Minibinder variants against a Nitrobacter HIT family protein

The target was a histidine triad (HIT) family protein from an unclassified Nitrobacter, possibly a single domain of it. The binding site comprised an exposed β-strand edge and the helical surface beside it. All structures and effects on binding described here were computed, and none was tested experimentally.

Target sequence: MSEAWSLHPQLDNDAVGIGDLPLSRLLLSKDANYPWLILVPRRAGAVEIIDLDHDDRASLMTEIGEVCEALKDVTGCDKLNVAALGNQVPQLHVHIIARRNGDAAWPRPVWGAAPALEYDAAELEAFMGAIRRRTGFG

Starting binder sequence: MSEELLDDLAEALYYDLDFEEIEELNADDDGDIIEVTVRSGDPEELARLLEAILEFFADRGISVDFYLNFRSR

The 73-residue starting binder laid its third strand along the target's, with binder Phe66, Leu68 and Phe70 making backbone hydrogen bonds to target Ala84, Val82 and Leu80, respectively. Its second helix rested against the target surface around Met61 and Cys68. Each variant was built on the best design so far, called the template, and compared with it.

The first variant combined Glu51 to Met and Asn69 to Glu, and the predicted result was a gain in binding over the template. In the binder's second helix, Glu51 had only grazed target Met61, whereas methionine packed against target His54, Arg57, Ala58 and Met61. On the third strand, the new glutamate traded a hydrogen bond with target Asn81 for a salt bridge with target Lys79. Either the added nonpolar contact or the charge pairing could have helped, and both mutations were carried forward.

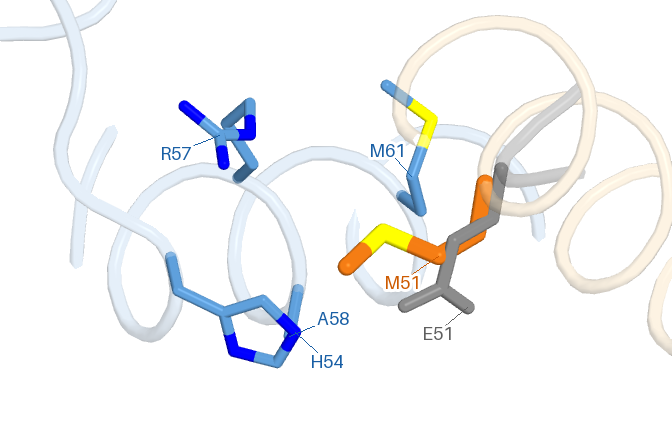
Glu51 to Met beside target His54, Arg57, Ala58 and Met61, with the old side chain in gray, the new one in orange and target residues in blue. Throughout, dashed lines are the polar contacts of just the one model drawn; a bond that most other predictions lack is treated as absent in the text.

The outcome of Pro43 to Val for modeled engagement of the target was an improvement. In the template, this second-helix proline touched target Gly65 and Glu69. Valine kept both and also reached Cys68, which gained a contact with binder Phe70 while losing one with binder Leu46. The branched nonpolar side chain probably fitted this patch more closely. Val43 joined the template.

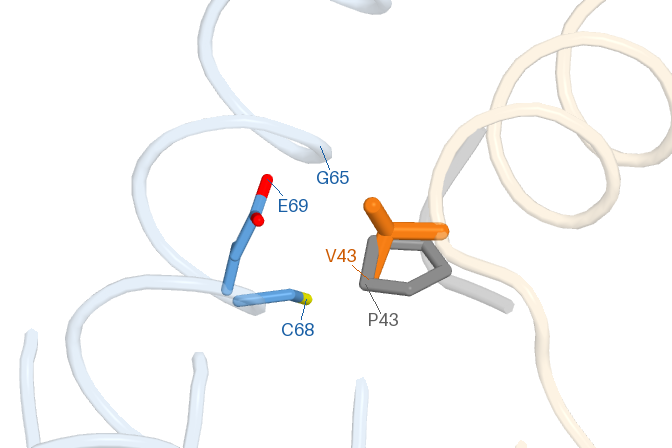
Pro43 to Val with target Gly65, Cys68 and Glu69.

The binder with Tyr67 to His was predicted to underperform the template. From the third strand, tyrosine hydrogen-bonded to target Asn81 and packed against Asn81, Ala83, Pro109 and Trp111. Histidine lost the hydrogen bond and the Pro109 contact, suggesting that the smaller ring could not span this surface. Tyr67 was retained.

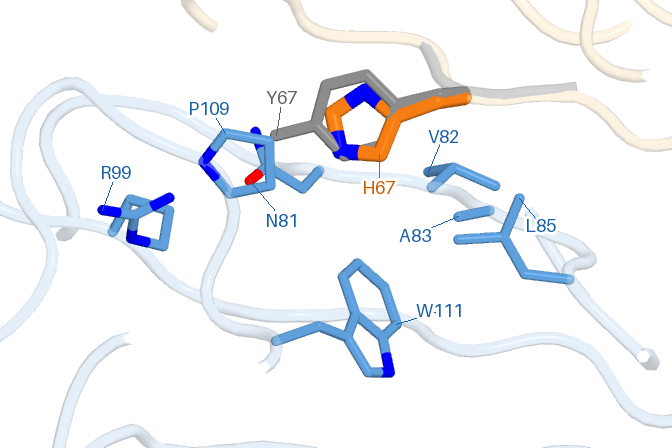
Tyr67 to His with target Asn81, Ala83, Pro109 and Trp111.

After Phe70 to Tyr, computed binding was reduced. The third-strand residue kept its backbone hydrogen bond and packing with target Leu80, but no longer touched target Cys68. In this template, the added hydroxyl may have shifted the ring away from that nonpolar contact. The mutation was not kept.

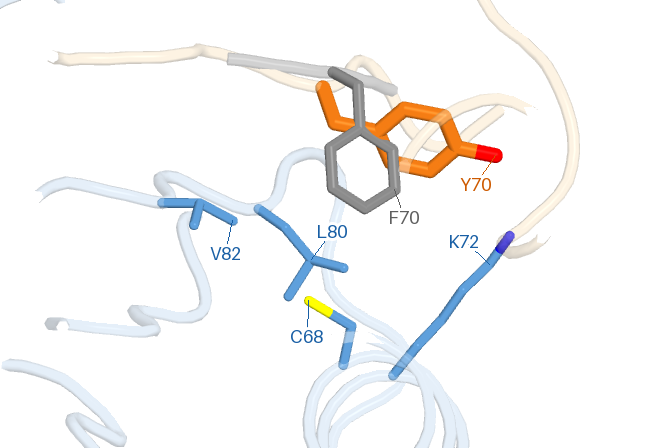
Phe70 to Tyr with target Cys68, Lys72, Leu80 and Val82.

Together, Ile62 to Glu and Tyr67 to His were predicted to hinder binding severely. Binder position 62, in a loop, made only marginal contact with target Ile50 as either residue. His67 this time held the hydrogen bond to target Asn81 and the Pro109 contact but lost Trp111. Since His67 alone had cost less, the glutamate probably added to the damage, though its contacts did not show how. Both mutations were dropped.

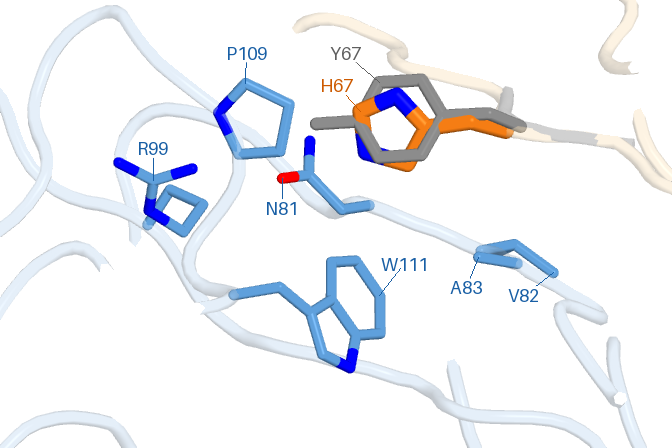
Tyr67 to His in the double variant, with target Asn81, Ala83, Pro109 and Trp111.

For the variant with Glu44 to Gln and Ser72 to Pro, the modeled result was a gain in binding. Binder position 44, in the second helix, had no consistent target contact before or after. At the end of the third strand, Ser72 had hydrogen-bonded to the backbone of target Cys77 and Asp78. Proline gave up those bonds and packed against target Lys72, Lys79 and Leu80. Its rigid ring may have suited the strand's end, but the effects of the two mutations could not be separated. Both entered the template.

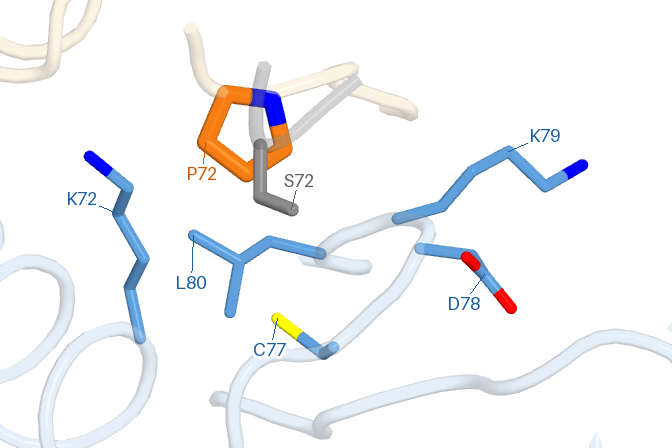
Ser72 to Pro with target Lys72, Cys77, Asp78, Lys79 and Leu80.

The predicted outcome of Ala47 to His with Phe66 to Leu was a large loss, and the variant could not be placed reliably on the target. Binder Ala47 had sat in the second helix just within reach of target Met61, while Phe66 packed against target Ile49, Val82, Ala83 and Ala84. Histidine may have crowded the helix contact, leucine may have underfilled the space left by the ring, or both. Neither was kept.

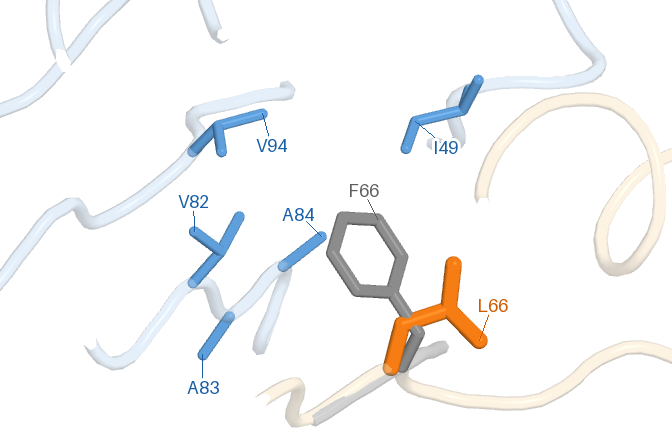
Phe66 to Leu with target Ile49, Val82, Ala83 and Ala84.

The binder with Phe66 to Val was expected to bind less well than the template. Valine preserved the backbone hydrogen bond to target Ala84 but lost all of the ring's packing. Elsewhere, binder Gln44 and Ala47 gained contacts, while binder Ile33, Val43 and Leu50 each lost one. Strand pairing evidently did not make up for the missing hydrophobic bulk, and Phe66 stayed.

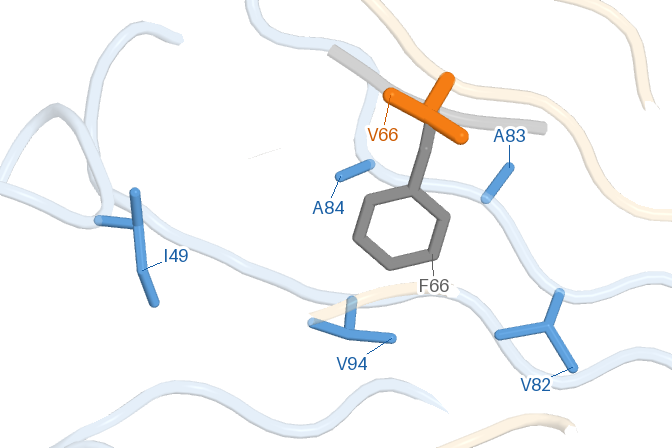
Phe66 to Val with target Ile49, Val82, Ala83 and Ala84.

Predicted binding after Ser63 to Gln was essentially unchanged. The serine, in the loop before the third strand, hydrogen-bonded to target Glu48 and touched Ile50. Glutamine packed against both and hydrogen-bonded instead to the backbone of target Ile49 and Ile50. One polar arrangement seemed about as good as the other, so the template kept serine.

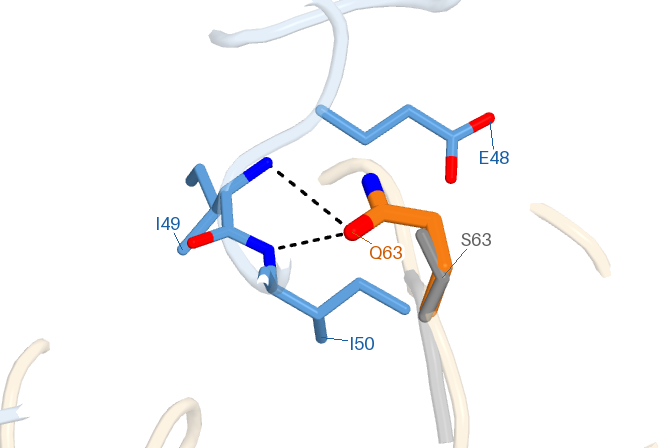
Ser63 to Gln with target Glu48, Ile49 and Ile50.

Tyr67 to Asp combined with Arg71 to Glu hindered binding in the model. Aspartate still hydrogen-bonded to target Asn81 and touched Ala83, but reached neither Pro109 nor Trp111. Farther along the binder strand, Glu71 removed the like-charge pairing between Arg71 and target Lys79 without forming a salt bridge. Any relief there was probably outweighed by the lost aromatic packing, in line with the His67 variants. Neither mutation was adopted.

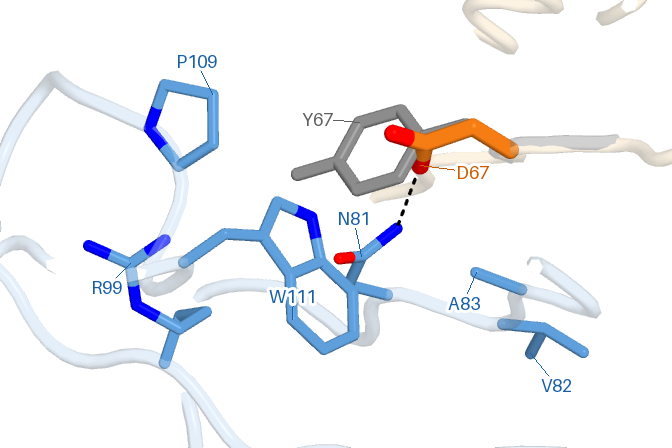
Tyr67 to Asp with target Asn81, Ala83, Pro109 and Trp111.

For the Leu46 to Ile variant, the computed result was a gain in binding over the template. The second-helix leucine had only brushed target Cys68 and Val82, and isoleucine made no consistent target contact in this variant. The contacts therefore did not explain the gain. Ile46 was carried forward.

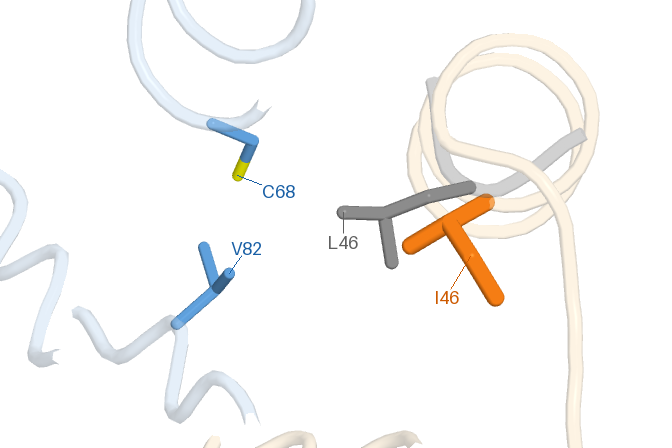
Leu46 to Ile with target Cys68 and Val82.

The outcome of Leu50 to Lys with Pro72 to Tyr was a large loss in predicted engagement, with no dependable model of the complex. Binder Leu50 had packed from the second helix against target Met61, and Pro72 against target Lys72, Lys79 and Leu80. Burying a charge against methionine would probably be costly, but the bulky tyrosine at the strand's end could also have been responsible. Both were discarded.

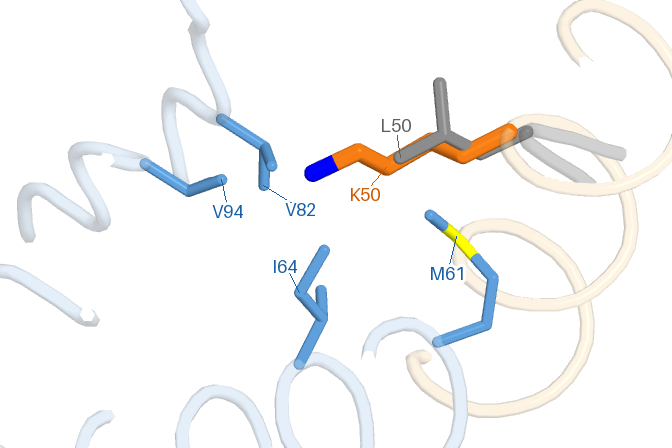
Leu50 to Lys, overlaid on the earlier design's pose, with target Met61, Ile64, Val82 and Val94.

The binder with Leu54 to Ile was predicted to roughly match the template. This second-helix leucine packed against target Ile49 and Met61, while isoleucine touched only Ile49. The position appeared to tolerate a change of shape that preserved size and hydrophobicity. Leu54 remained in the template.

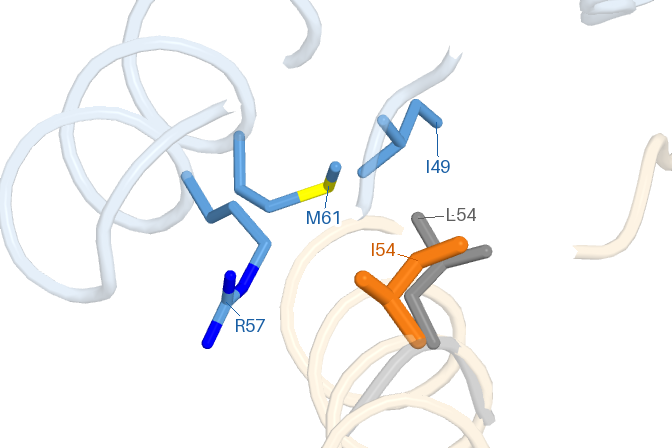
Leu54 to Ile with target Ile49, Arg57 and Met61.

After Glu55 to Tyr and Leu68 to Arg, modeled binding was sharply reduced, and no convincing bound arrangement emerged. Binder Glu55 had packed against target His54 and formed a salt bridge with Arg57, which tyrosine could not replace. Binder Leu68 had paired its backbone with target Val82 in the middle of the third strand, where a long charged side chain might be hard to accommodate. The loss could not be assigned to either mutation, and neither was kept.

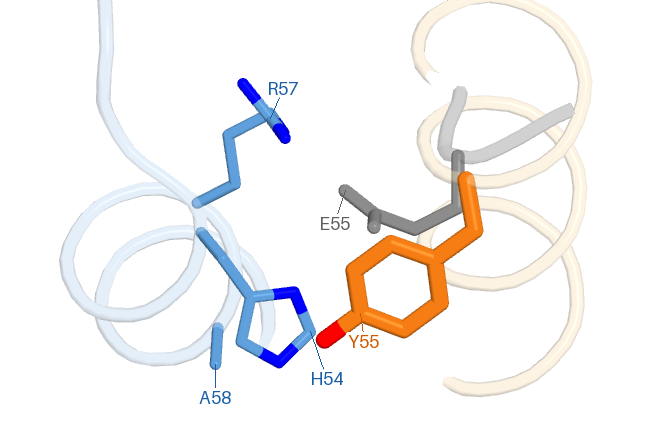
Glu55 to Tyr, overlaid on the earlier design's pose, with target His54, Arg57 and Ala58.

Asp65 to Asn was predicted to be about neutral for binding. Both side chains packed from the third strand against target Ala84 and Leu85, and the hydrogen bond moved from the backbone of target Gly86 to that of Leu85. The negative charge thus seemed dispensable here. The template kept Asp65.

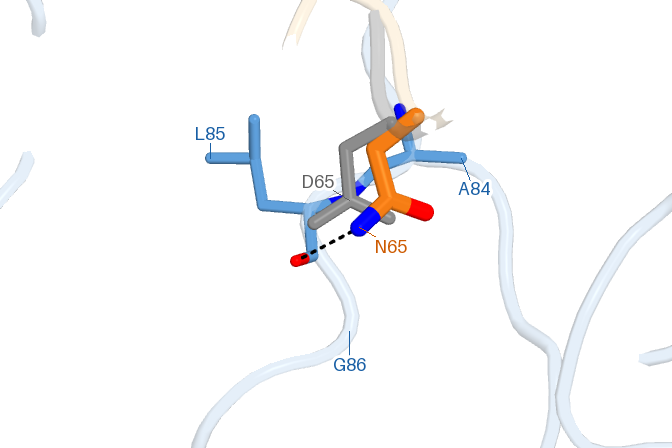
Asp65 to Asn with target Ala84, Leu85 and Gly86.

For the Arg73 to Gln variant, the computed result was near parity with the template. The binder's C-terminal residue hydrogen-bonded to target Lys72 through its own backbone in both cases, which probably explained why the side chain mattered little. Arg73 was retained.

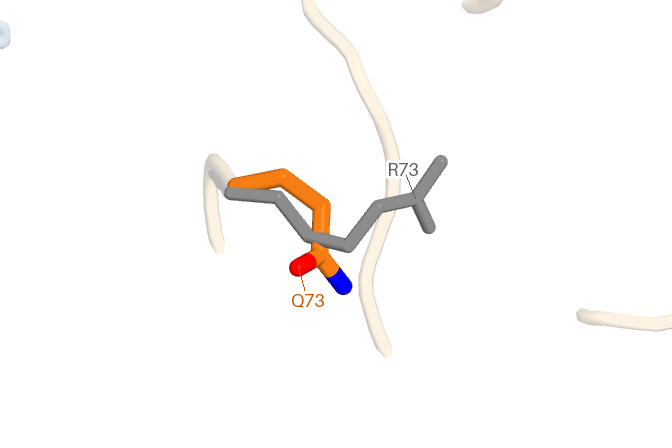
Arg73 to Gln, with no target residue close enough to be drawn.

The outcome of Glu21 to Gly with Phe70 to Tyr for predicted engagement was an improvement. Binder position 21, in a loop, had no consistent target contact as either residue. Tyr70 kept the backbone bond and packing with target Leu80 and added packing against target Lys72. Binder Val43 shifted from target Gly65 toward Glu69 and Lys72, binder Gln44 hydrogen-bonded to the Gly65 backbone, and binder Met51 and Pro72 each lost a contact. Tyr70 alone had fared worse in an earlier template, where phenylalanine touched target Cys68, a contact already absent from this one. The changed surroundings may have favored tyrosine, or Gly21 may have helped indirectly. Both mutations were kept.

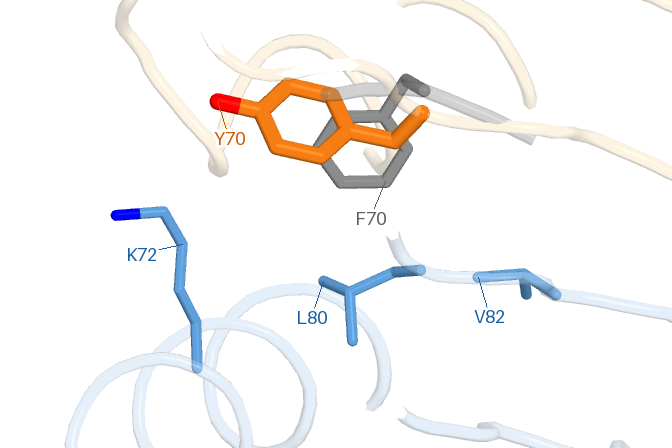
Phe70 to Tyr in the double variant, with target Lys72, Leu80 and Val82.

This variant was the best design overall, with a confidently modeled interface and predicted binding far better than the starting binder's. It carried Gly21, Val43, Gln44, Ile46, Met51, Glu69, Tyr70 and Pro72.

Final binder sequence: MSEELLDDLAEALYYDLDFEGIEELNADDDGDIIEVTVRSGDVQEIARLLMAILEFFADRGISVDFYLEYRPR

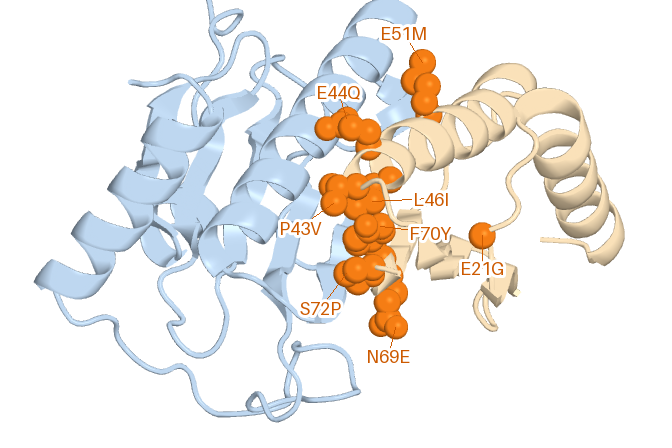
The final complex, with the target in pale blue, the binder in pale orange and side chains that differ from the start as orange spheres.

The predictions favored a binder strand paired with target Leu80, Val82 and Ala84 through the backbone of positions 70, 68 and 66, and carrying large aromatic side chains. Binder Phe66 covered the surface around target Val82 to Ala84, and Tyr67 reached from target Asn81 to Pro109 and Trp111. Binder position 70 held an aromatic ring against target Leu80, with the better choice of ring apparently depending on context.

On the binder's helix, the favored designs had valine at 43 against target Cys68, isoleucine at 46, and nonpolar Ala47, Leu50, Met51 and Leu54 around target Met61. Binder Glu55 and Glu69 paired with target Arg57 and Lys79, although neither salt bridge was tested alone. Binder positions 63, 65 and 73 tolerated the polar replacements tried.

The clearest thing to avoid was a smaller side chain at binder position 66 or 67. Charge at 50, 62 or 68, and added bulk at 47, 55 or 72, also accompanied large predicted losses, but only in double variants, so those warnings were less certain.